Minibinder design against a head-tail adaptor protein

The target was a head-tail adaptor protein from the Terrabacteria group, possibly a single domain of it.

Target sequence: MFPSSPNIRLTLLKITLVKDEIGNQGYGFISKKEVIGISKSVTSKEYYESKKNEYKVDMALKVQSFLYDGSKYAIIDDLIYQIERTYLQGQFLELYLMEIKMKVSDIHGYIE

Starting minibinder: SEDELSQAEKEQVSFTAEMLIELKENGKYEELEILLKNVREYVKNSKSPAFKYKFQLIIELFQ

Modelled complex:
């Protein structure tokens, strides 16, 4: 992504724990919601705070608060992120994201 | 009316309009459609007549 474009397309994603046909635990699709966010840099302070609290922040962005639906995951450019931290600041909700190994194909029932 | 929208709600409406304008001016038509869809869905589910009215006016400006 080039720095000249502050807007980011992301898909807020809700999933749940399910068991597959052989009884293995997996992830089942609940819902998705595509939204537009605004890119935000991860400051040195935020980086060190994430290390101190034992989570990794790969990306930060903000969305207008009315768009957020409580999802714990997001898809950006076909990669799945966990929303590790949210912070409400005025009309914006800041999202701090960690990329995870899960792929969209791992989600049972995922619709496009 | 004084009870139509709070100050925070007015700021959300104003910023949404500014973002739609920015997306259109920068030729980001896919992103524009996504945000318009978000606004339409929010209007559909909102129980605030003032929010519905203000956001509906915005939607019509970008049709």
């Amino acid at each position: 992504m080039f720095p000249s474009s502050p807007n980011i397309r992301l898909t807020l994603l809700k999933i749940t724990l399910v068991k597959d046909e052989i009884g293995n635990q997996g992830y089942g699709f609940i819902s998705k919601k595509e939204v537009i966010g605004i890119s935000k840099s991860v400051t040195s302070k935020e980086y060190y705070e994430s290390k101190k609290n034992e989570y990794k922040v790969d990306m930060a962005l903000k969305v207008q608060s009315f768009l957020y639906d409580g999802s714990k995951y997001a898809i950006i450019d076909d990669l799945i992120y966990q929303i590790e931290r949210t912070y409400l600041q005025g009309q914006f909700l800041e999202l701090y994201l960690m990329e995870i190994k899960m792929k969209v194909s791992d989600i049972h029932g995922y619709i496009e | 009316s004084e009870d139509e929208l709070s100050q925070a709600e007015k700021e959300q409406v104003s910023f949404t309009a500014e973002m739609l304008i920015e997306l259109k001016e920068n030729g980001k038509y896919e992103e524009l459609e996504i945000l318009l869809k978000n606004v339409r869905e929010y209007v559909k589910n909102s129980k605030s007549p003032a929010f519905k009215y203000k956001f509906q006016l915005i939607i019509e400006l970008f049709q």

The site on the target combined a strand surface, including R9, E34, V35, I36, I38, Q64 and F92, with a helical stretch from S65 to L67 and a loop bearing Q91. The starting binder met it mainly with Q12, F15, T16 and M19 from helix 1, and with E30, E31, I34, N38 and Y42 from helix 2.

All structures and binding changes described here were predicted by computation, and none was observed in an experiment. Each trial was compared with the parent sequence, meaning the best design up to that point.

In trial 1, the prediction was that K28V would make binding essentially no different. The binder's loop lysine had hydrogen-bonded to target S5, whereas valine found no lasting contact. A new hydrogen bond from binder E31 to target N7 may have compensated, or the loop contact may have been worth little. The edit was not kept.

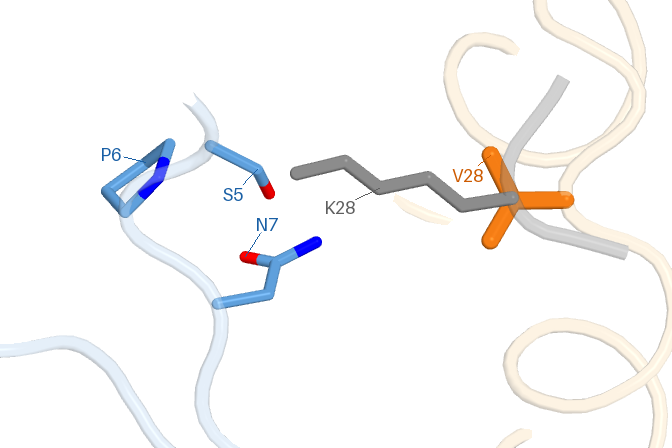
Binder edit K28V near target S5, P6 and N7, with the old side chain in gray, the new one in orange and target residues in blue. In every panel, a dashed line is a polar contact in that particular model; the discussion ignores those that don't recur across predictions.

The I34E+N38I variant of trial 2 was predicted to be far less able to bind the target. In helix 2, binder I34 had rested against target R9, E34, V35 and I36, while binder N38 hydrogen-bonded to the backbone of target E34. The variant could not be placed reliably on the target and was dropped. Burying a charge and removing a hydrogen-bonding amide were both plausible causes.

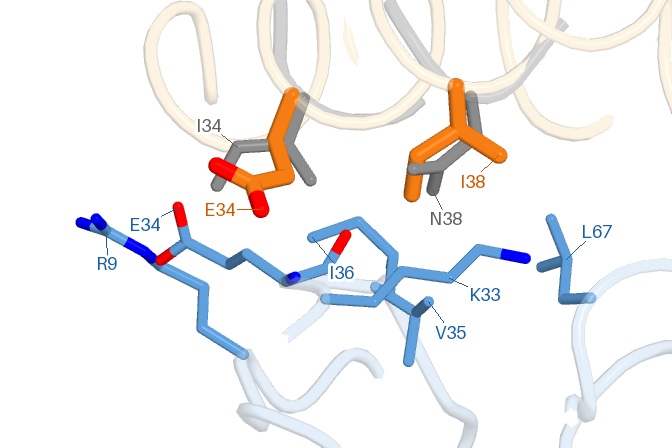
I34E+N38I laid onto the parent sequence's pose, with target R9, K33, E34, V35, I36 and L67.

Once E18K+Y42E was introduced in trial 3, the predicted interaction strengthened. Binder position 18, in helix 1, had no steady contact before or after, and position 42 lay against target F66 as either tyrosine or glutamate. Target Q91 gained packing from binder E11 and lost a backbone hydrogen bond with binder Q12. These contacts did not explain the gain. Both edits entered the parent sequence.

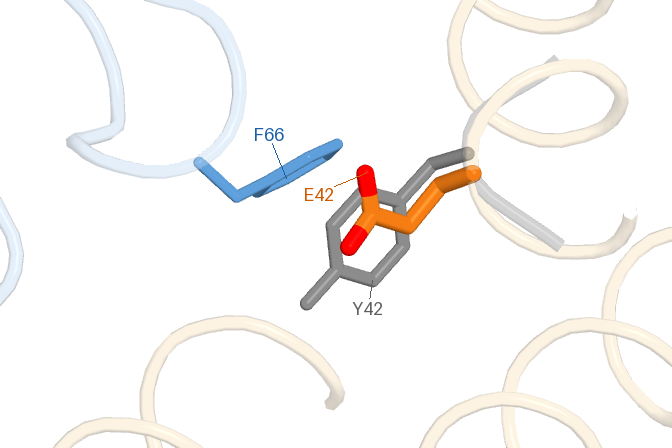
Y42E beside target F66.

Trial 4 examined I34H. Predicted binding was greatly diminished by it. No dependable pose emerged, and this time the loss could be assigned to binder position 34 alone. A flat, polar imidazole was probably a poor substitute for the branched hydrocarbon that had fitted against target V35, I36 and their neighbors. Isoleucine stayed.

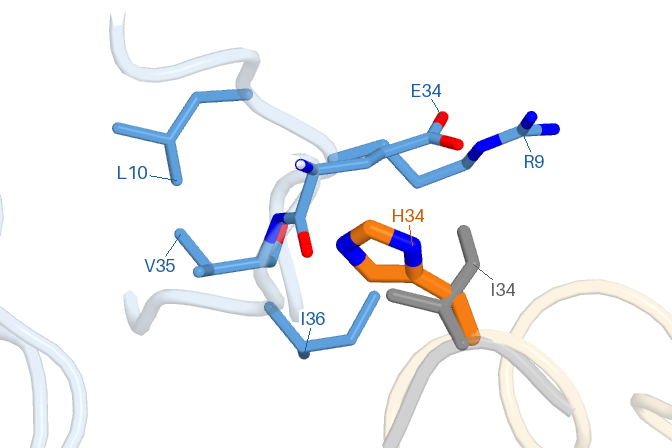
I34H laid onto the parent sequence's pose, with target R9, L10, E34, V35 and I36.

When introduced in trial 5, D3Y+N38T impaired predicted binding. Binder position 3, in a loop, held no stable contact in either form. Threonine at binder position 38 kept the hydrogen bond to the backbone of target E34 but no longer reached target L67. Among other shifts, binder E42 gained a salt bridge to target K33, and binder Q12 lost its hydrogen bond to target S65. The shorter threonine seemed the likelier cause, though it was not tested alone. Neither edit was kept.

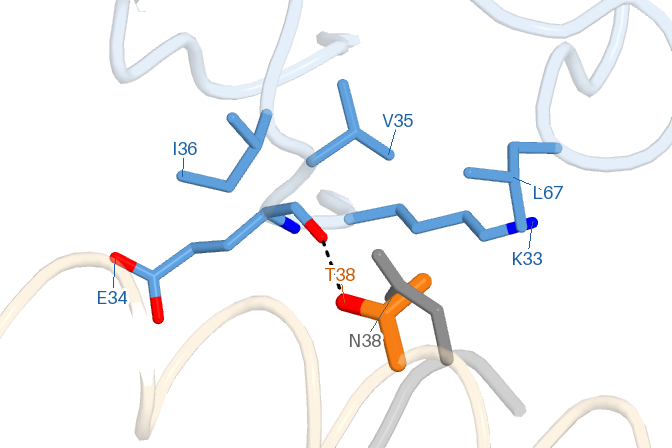
N38T with target K33, E34, V35, I36 and L67.

In trial 6, the modelled grip of the L35F variant loosened. Leucine at this helix 2 position had only grazed target I36, and phenylalanine packed against it more fully. However, binder Q12 lost its hydrogen bonds to target Q64 and S65, suggesting that the ring gained its packing at the expense of nearby polar contacts. The edit was discarded.

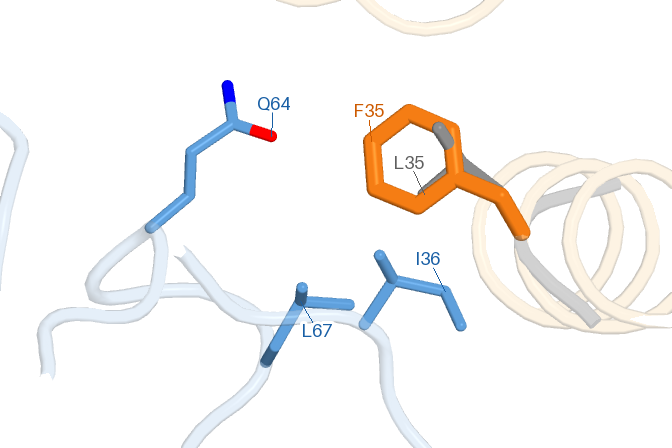
L35F with target I36, Q64 and L67.

On the prediction for trial 7, N38D would make binding weaker. Aspartate still touched target L67 but lost the hydrogen bond to the backbone of target E34. Asparagine's amide can donate a hydrogen bond and a carboxylate cannot, which probably explained why a similar shape was not enough. The binder retained N38.

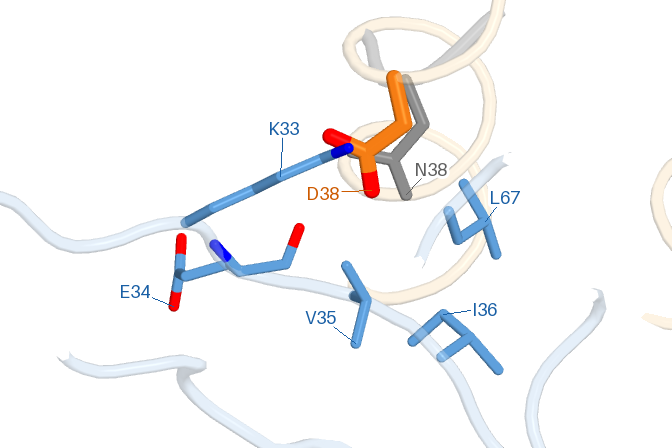
N38D with target K33, E34, V35, I36 and L67.

The T16Y variant of trial 8 was computed to be much less able to bind. The helix 1 threonine had hydrogen-bonded to target Q64, whereas tyrosine merely leaned on it, and binder Q12 lost its bonds to target Q64 and S65. The large ring appeared to crowd this polar patch, and added contacts from helix 2 did not make up for it. Threonine stayed.

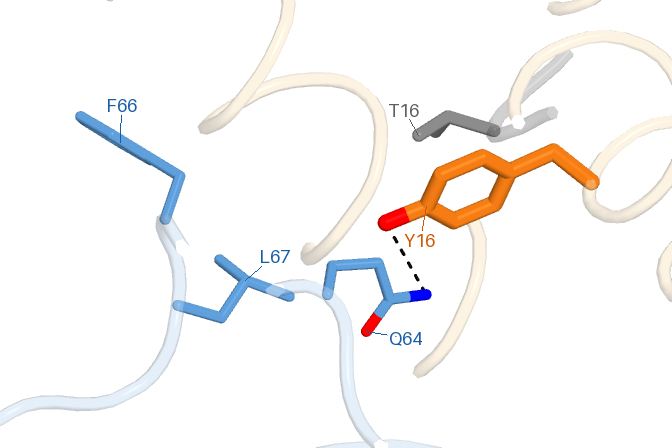
T16Y with target Q64, F66 and L67.

Once A8I+F55L was introduced in trial 9, the predicted interaction persisted largely unaltered. In helix 1, isoleucine packed against target G90 and Q91, where alanine had only brushed Q91. In helix 3, leucine gave up the contact that binder F55 had made with target F66. The gain and loss may have cancelled, or both may have been minor. The parent sequence was unchanged.

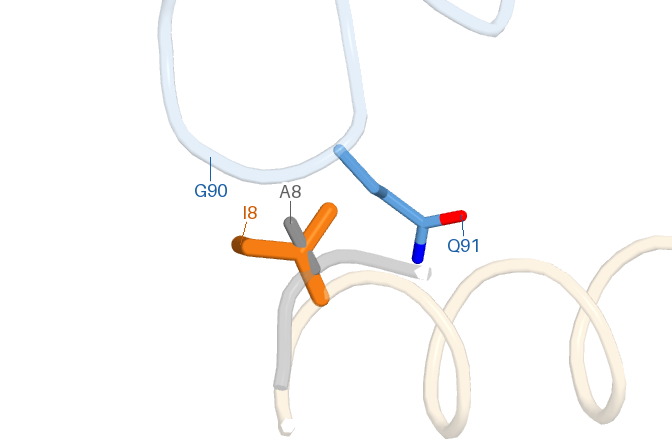
A8I beside target G90 and Q91.

Trial 10 examined L35Y. Predicted binding was enhanced by it. Where leucine had scarcely reached target I36, tyrosine packed against I36 and L67 and hydrogen-bonded to target Q64, although some packing by binder M19 and E31 was lost. Since phenylalanine had done worse than leucine, the hydroxyl was the likely advantage, linking a ring on the hydrophobic surface to a polar partner beside it. L35Y joined the parent sequence.

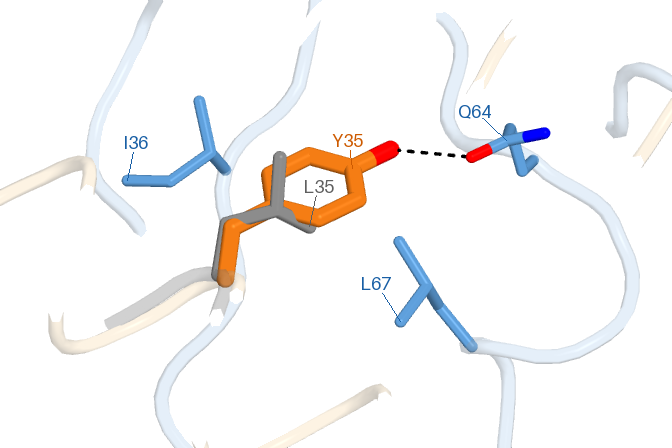
L35Y with target I36, Q64 and L67.

When introduced in trial 11, Y35F+E42F severely impaired computed binding. Binder F35 stayed on target I36 but lost target L67 and the hydrogen bond to Q64. Binder position 42 still touched target F66, while binder F55 no longer did. The result fitted a role for the tyrosine hydroxyl, although E42F may have added to the loss. Both edits were dropped.

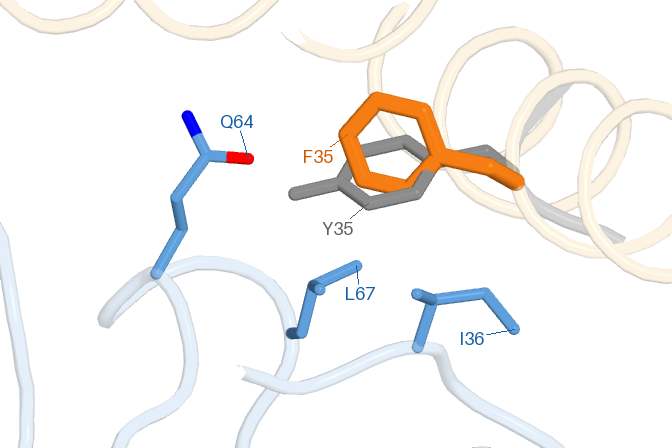
Y35F with target I36, Q64 and L67.

In trial 12, the predicted grip of the Q12N+Y35K variant loosened sharply, and no trustworthy pose was found. Lysine lacked the ring that had covered target I36 and L67, and asparagine shortened a side chain that had lain against target Q91. Either could have contributed, and neither was kept.

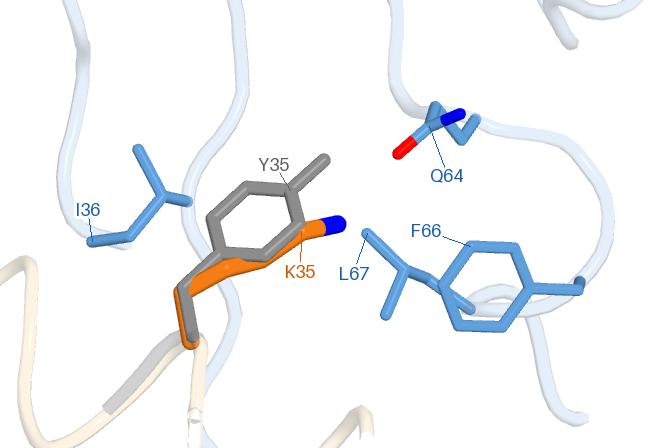
Y35K laid onto the parent sequence's pose, with target I36, Q64, F66 and L67.

On the prediction for trial 13, E11S+Y35R would make binding far weaker. Binder E11, in helix 1, had made a backbone hydrogen bond with target Q91, but the variant's placement was too uncertain to read new contacts. Together with the lysine result, this suggested that a positive charge suited the patch at target I36 and L67 poorly, though neither substitution was tested alone. The parent sequence stood.

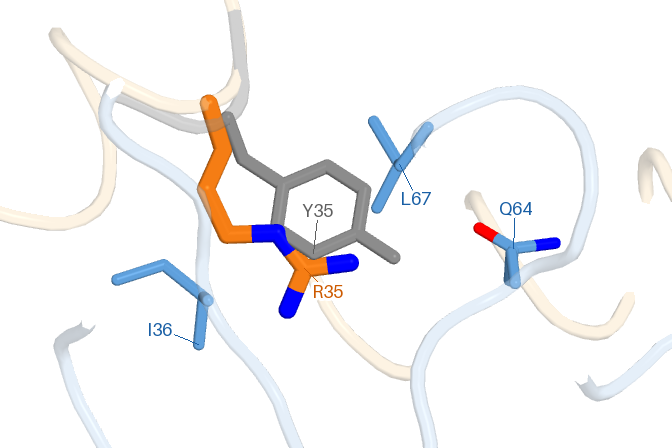
Y35R laid onto the parent sequence's pose, with target I36, Q64 and L67.

The K18E variant of trial 14 was predicted to be less able to bind. Lysine had only skimmed target M1, and glutamate did no more at target F2 and P3. Elsewhere, binder Q12 lost its contacts with target Q64 and Q91, and binder Y35 lost target L67. This reversal of one edit from trial 3 suggested that lysine had contributed to that gain, perhaps through charge effects, since its direct contacts explained little. K18 was retained.

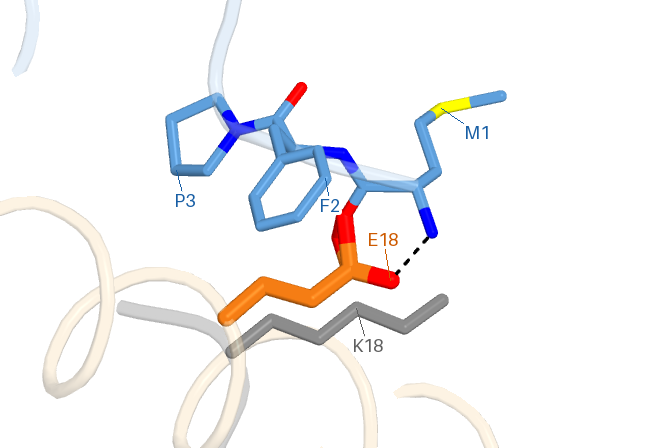
K18E near target M1, F2 and P3.

Once Q7K+Q12A was introduced in trial 15, the modelled interaction remained about as strong. Binder position 7, in helix 1, made no regular contact either way. Alanine at position 12 preserved both the backbone hydrogen bond with target Q64 and the packing against Q91, so the long glutamine side chain appeared dispensable. The edits were not carried forward.

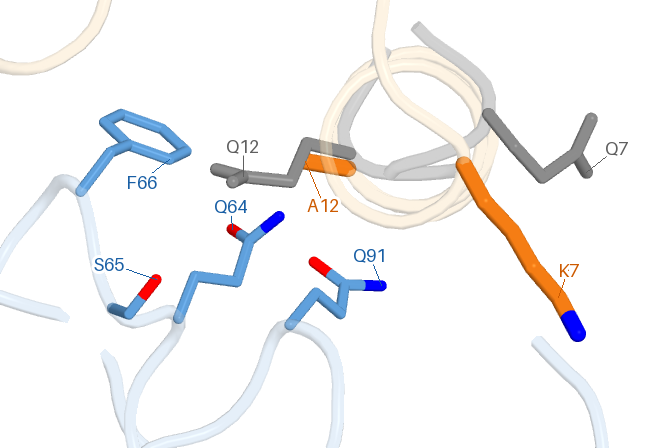
Q7K+Q12A with target Q64, S65, F66 and Q91.

Trial 16 examined E30Q+Y35F. Predicted binding was greatly diminished by the pair. The salt bridge from binder E30 to target R9 became a hydrogen bond, and binder F35 again lacked tyrosine's contacts with target Q64 and L67. Binder Q12 also lost its backbone bond to Q64. The missing hydroxyl was the common suspect with trial 11, leaving the cost of E30Q unresolved. Neither edit was kept.

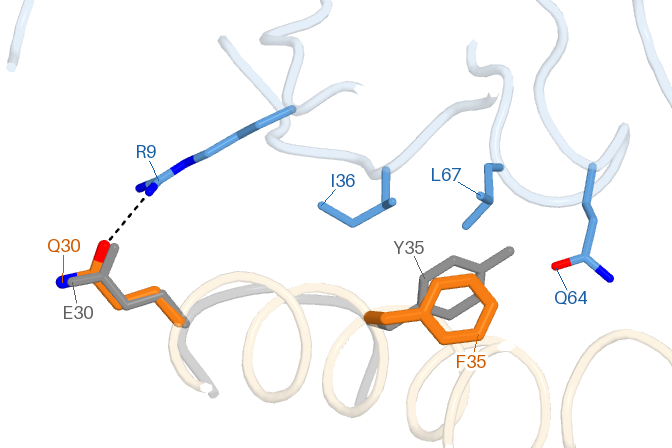
E30Q+Y35F with target R9, I36, Q64 and L67.

When introduced in trial 17, Q12I+F15V had no appreciable effect on predicted binding. Isoleucine kept the backbone bond with target Q64 and packed against target F66 in place of Q91. Valine held on to target Q64, Q91 and F92 but fell short of M1 and I38. Helix 1 seemed tolerant here, though one edit may have offset the other. The parent sequence was left as it was.

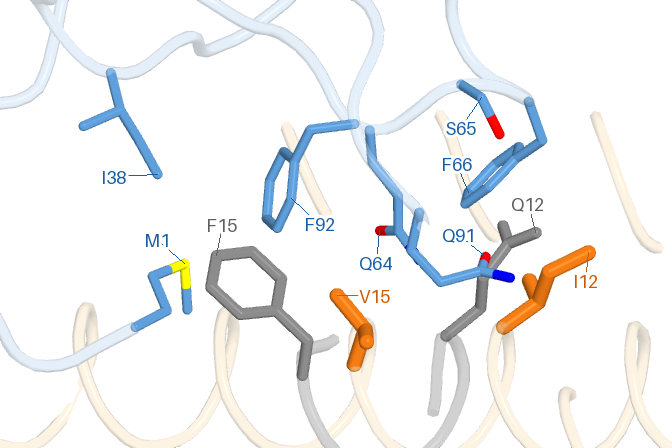
Q12I+F15V with target M1, I38, Q64, S65, F66, Q91 and F92.

In trial 18, the predicted grip of the A8T+E31F variant tightened. Threonine reached target Q91, where alanine had made no steady contact. In helix 2, glutamate had packed only against target I36, while phenylalanine spread across N7, R9 and I36. An aromatic face can lie well against both arginine and aliphatic side chains, which may have helped, but the two edits were not separated. Both were kept.

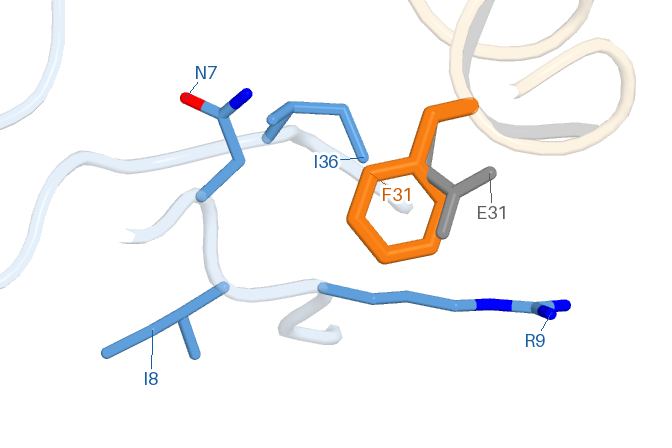
E31F with target N7, I8, R9 and I36.

The best design overall carried A8T+E18K+E31F+L35Y+Y42E. It was predicted to bind far better than the starting design, and its interface was modelled with confidence.

Final sequence: SEDELSQTEKEQVSFTAKMLIELKENGKYEFLEIYLKNVREEVKNSKSPAFKYKFQLIIELFQ

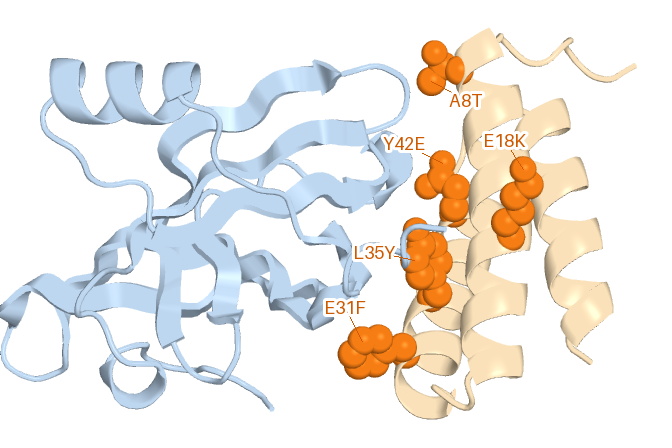
The whole final complex, with the target in pale blue, the binder in pale orange and side chains that differ from the start as orange spheres.

The predictions favored a binder whose helix 2 covered the surface around target I36 and L67 while hydrogen-bonding at its edges. On the binder, that meant a branched hydrophobic isoleucine at 34, a tyrosine at 35 with its hydroxyl reaching target Q64, and an asparagine at 38 that both bonded to the target backbone and touched L67. Binder E30 paired with target R9, though its worth was never isolated. Binder F31 and T8 were favored as a pair, and E42 was gained only alongside K18.

In binder helix 1, the predictions favored a small hydrogen-bonding threonine at 16 and lysine over glutamate at 18, while positions 12 and 15 accepted some aliphatic replacements in paired edits. They argued against polar or charged residues at binder position 34, phenylalanine or a positive charge at 35, aspartate and possibly threonine at 38, and a bulky ring at 16. Extra packing did not help when it came at the cost of the hydrogen bonds around target Q64.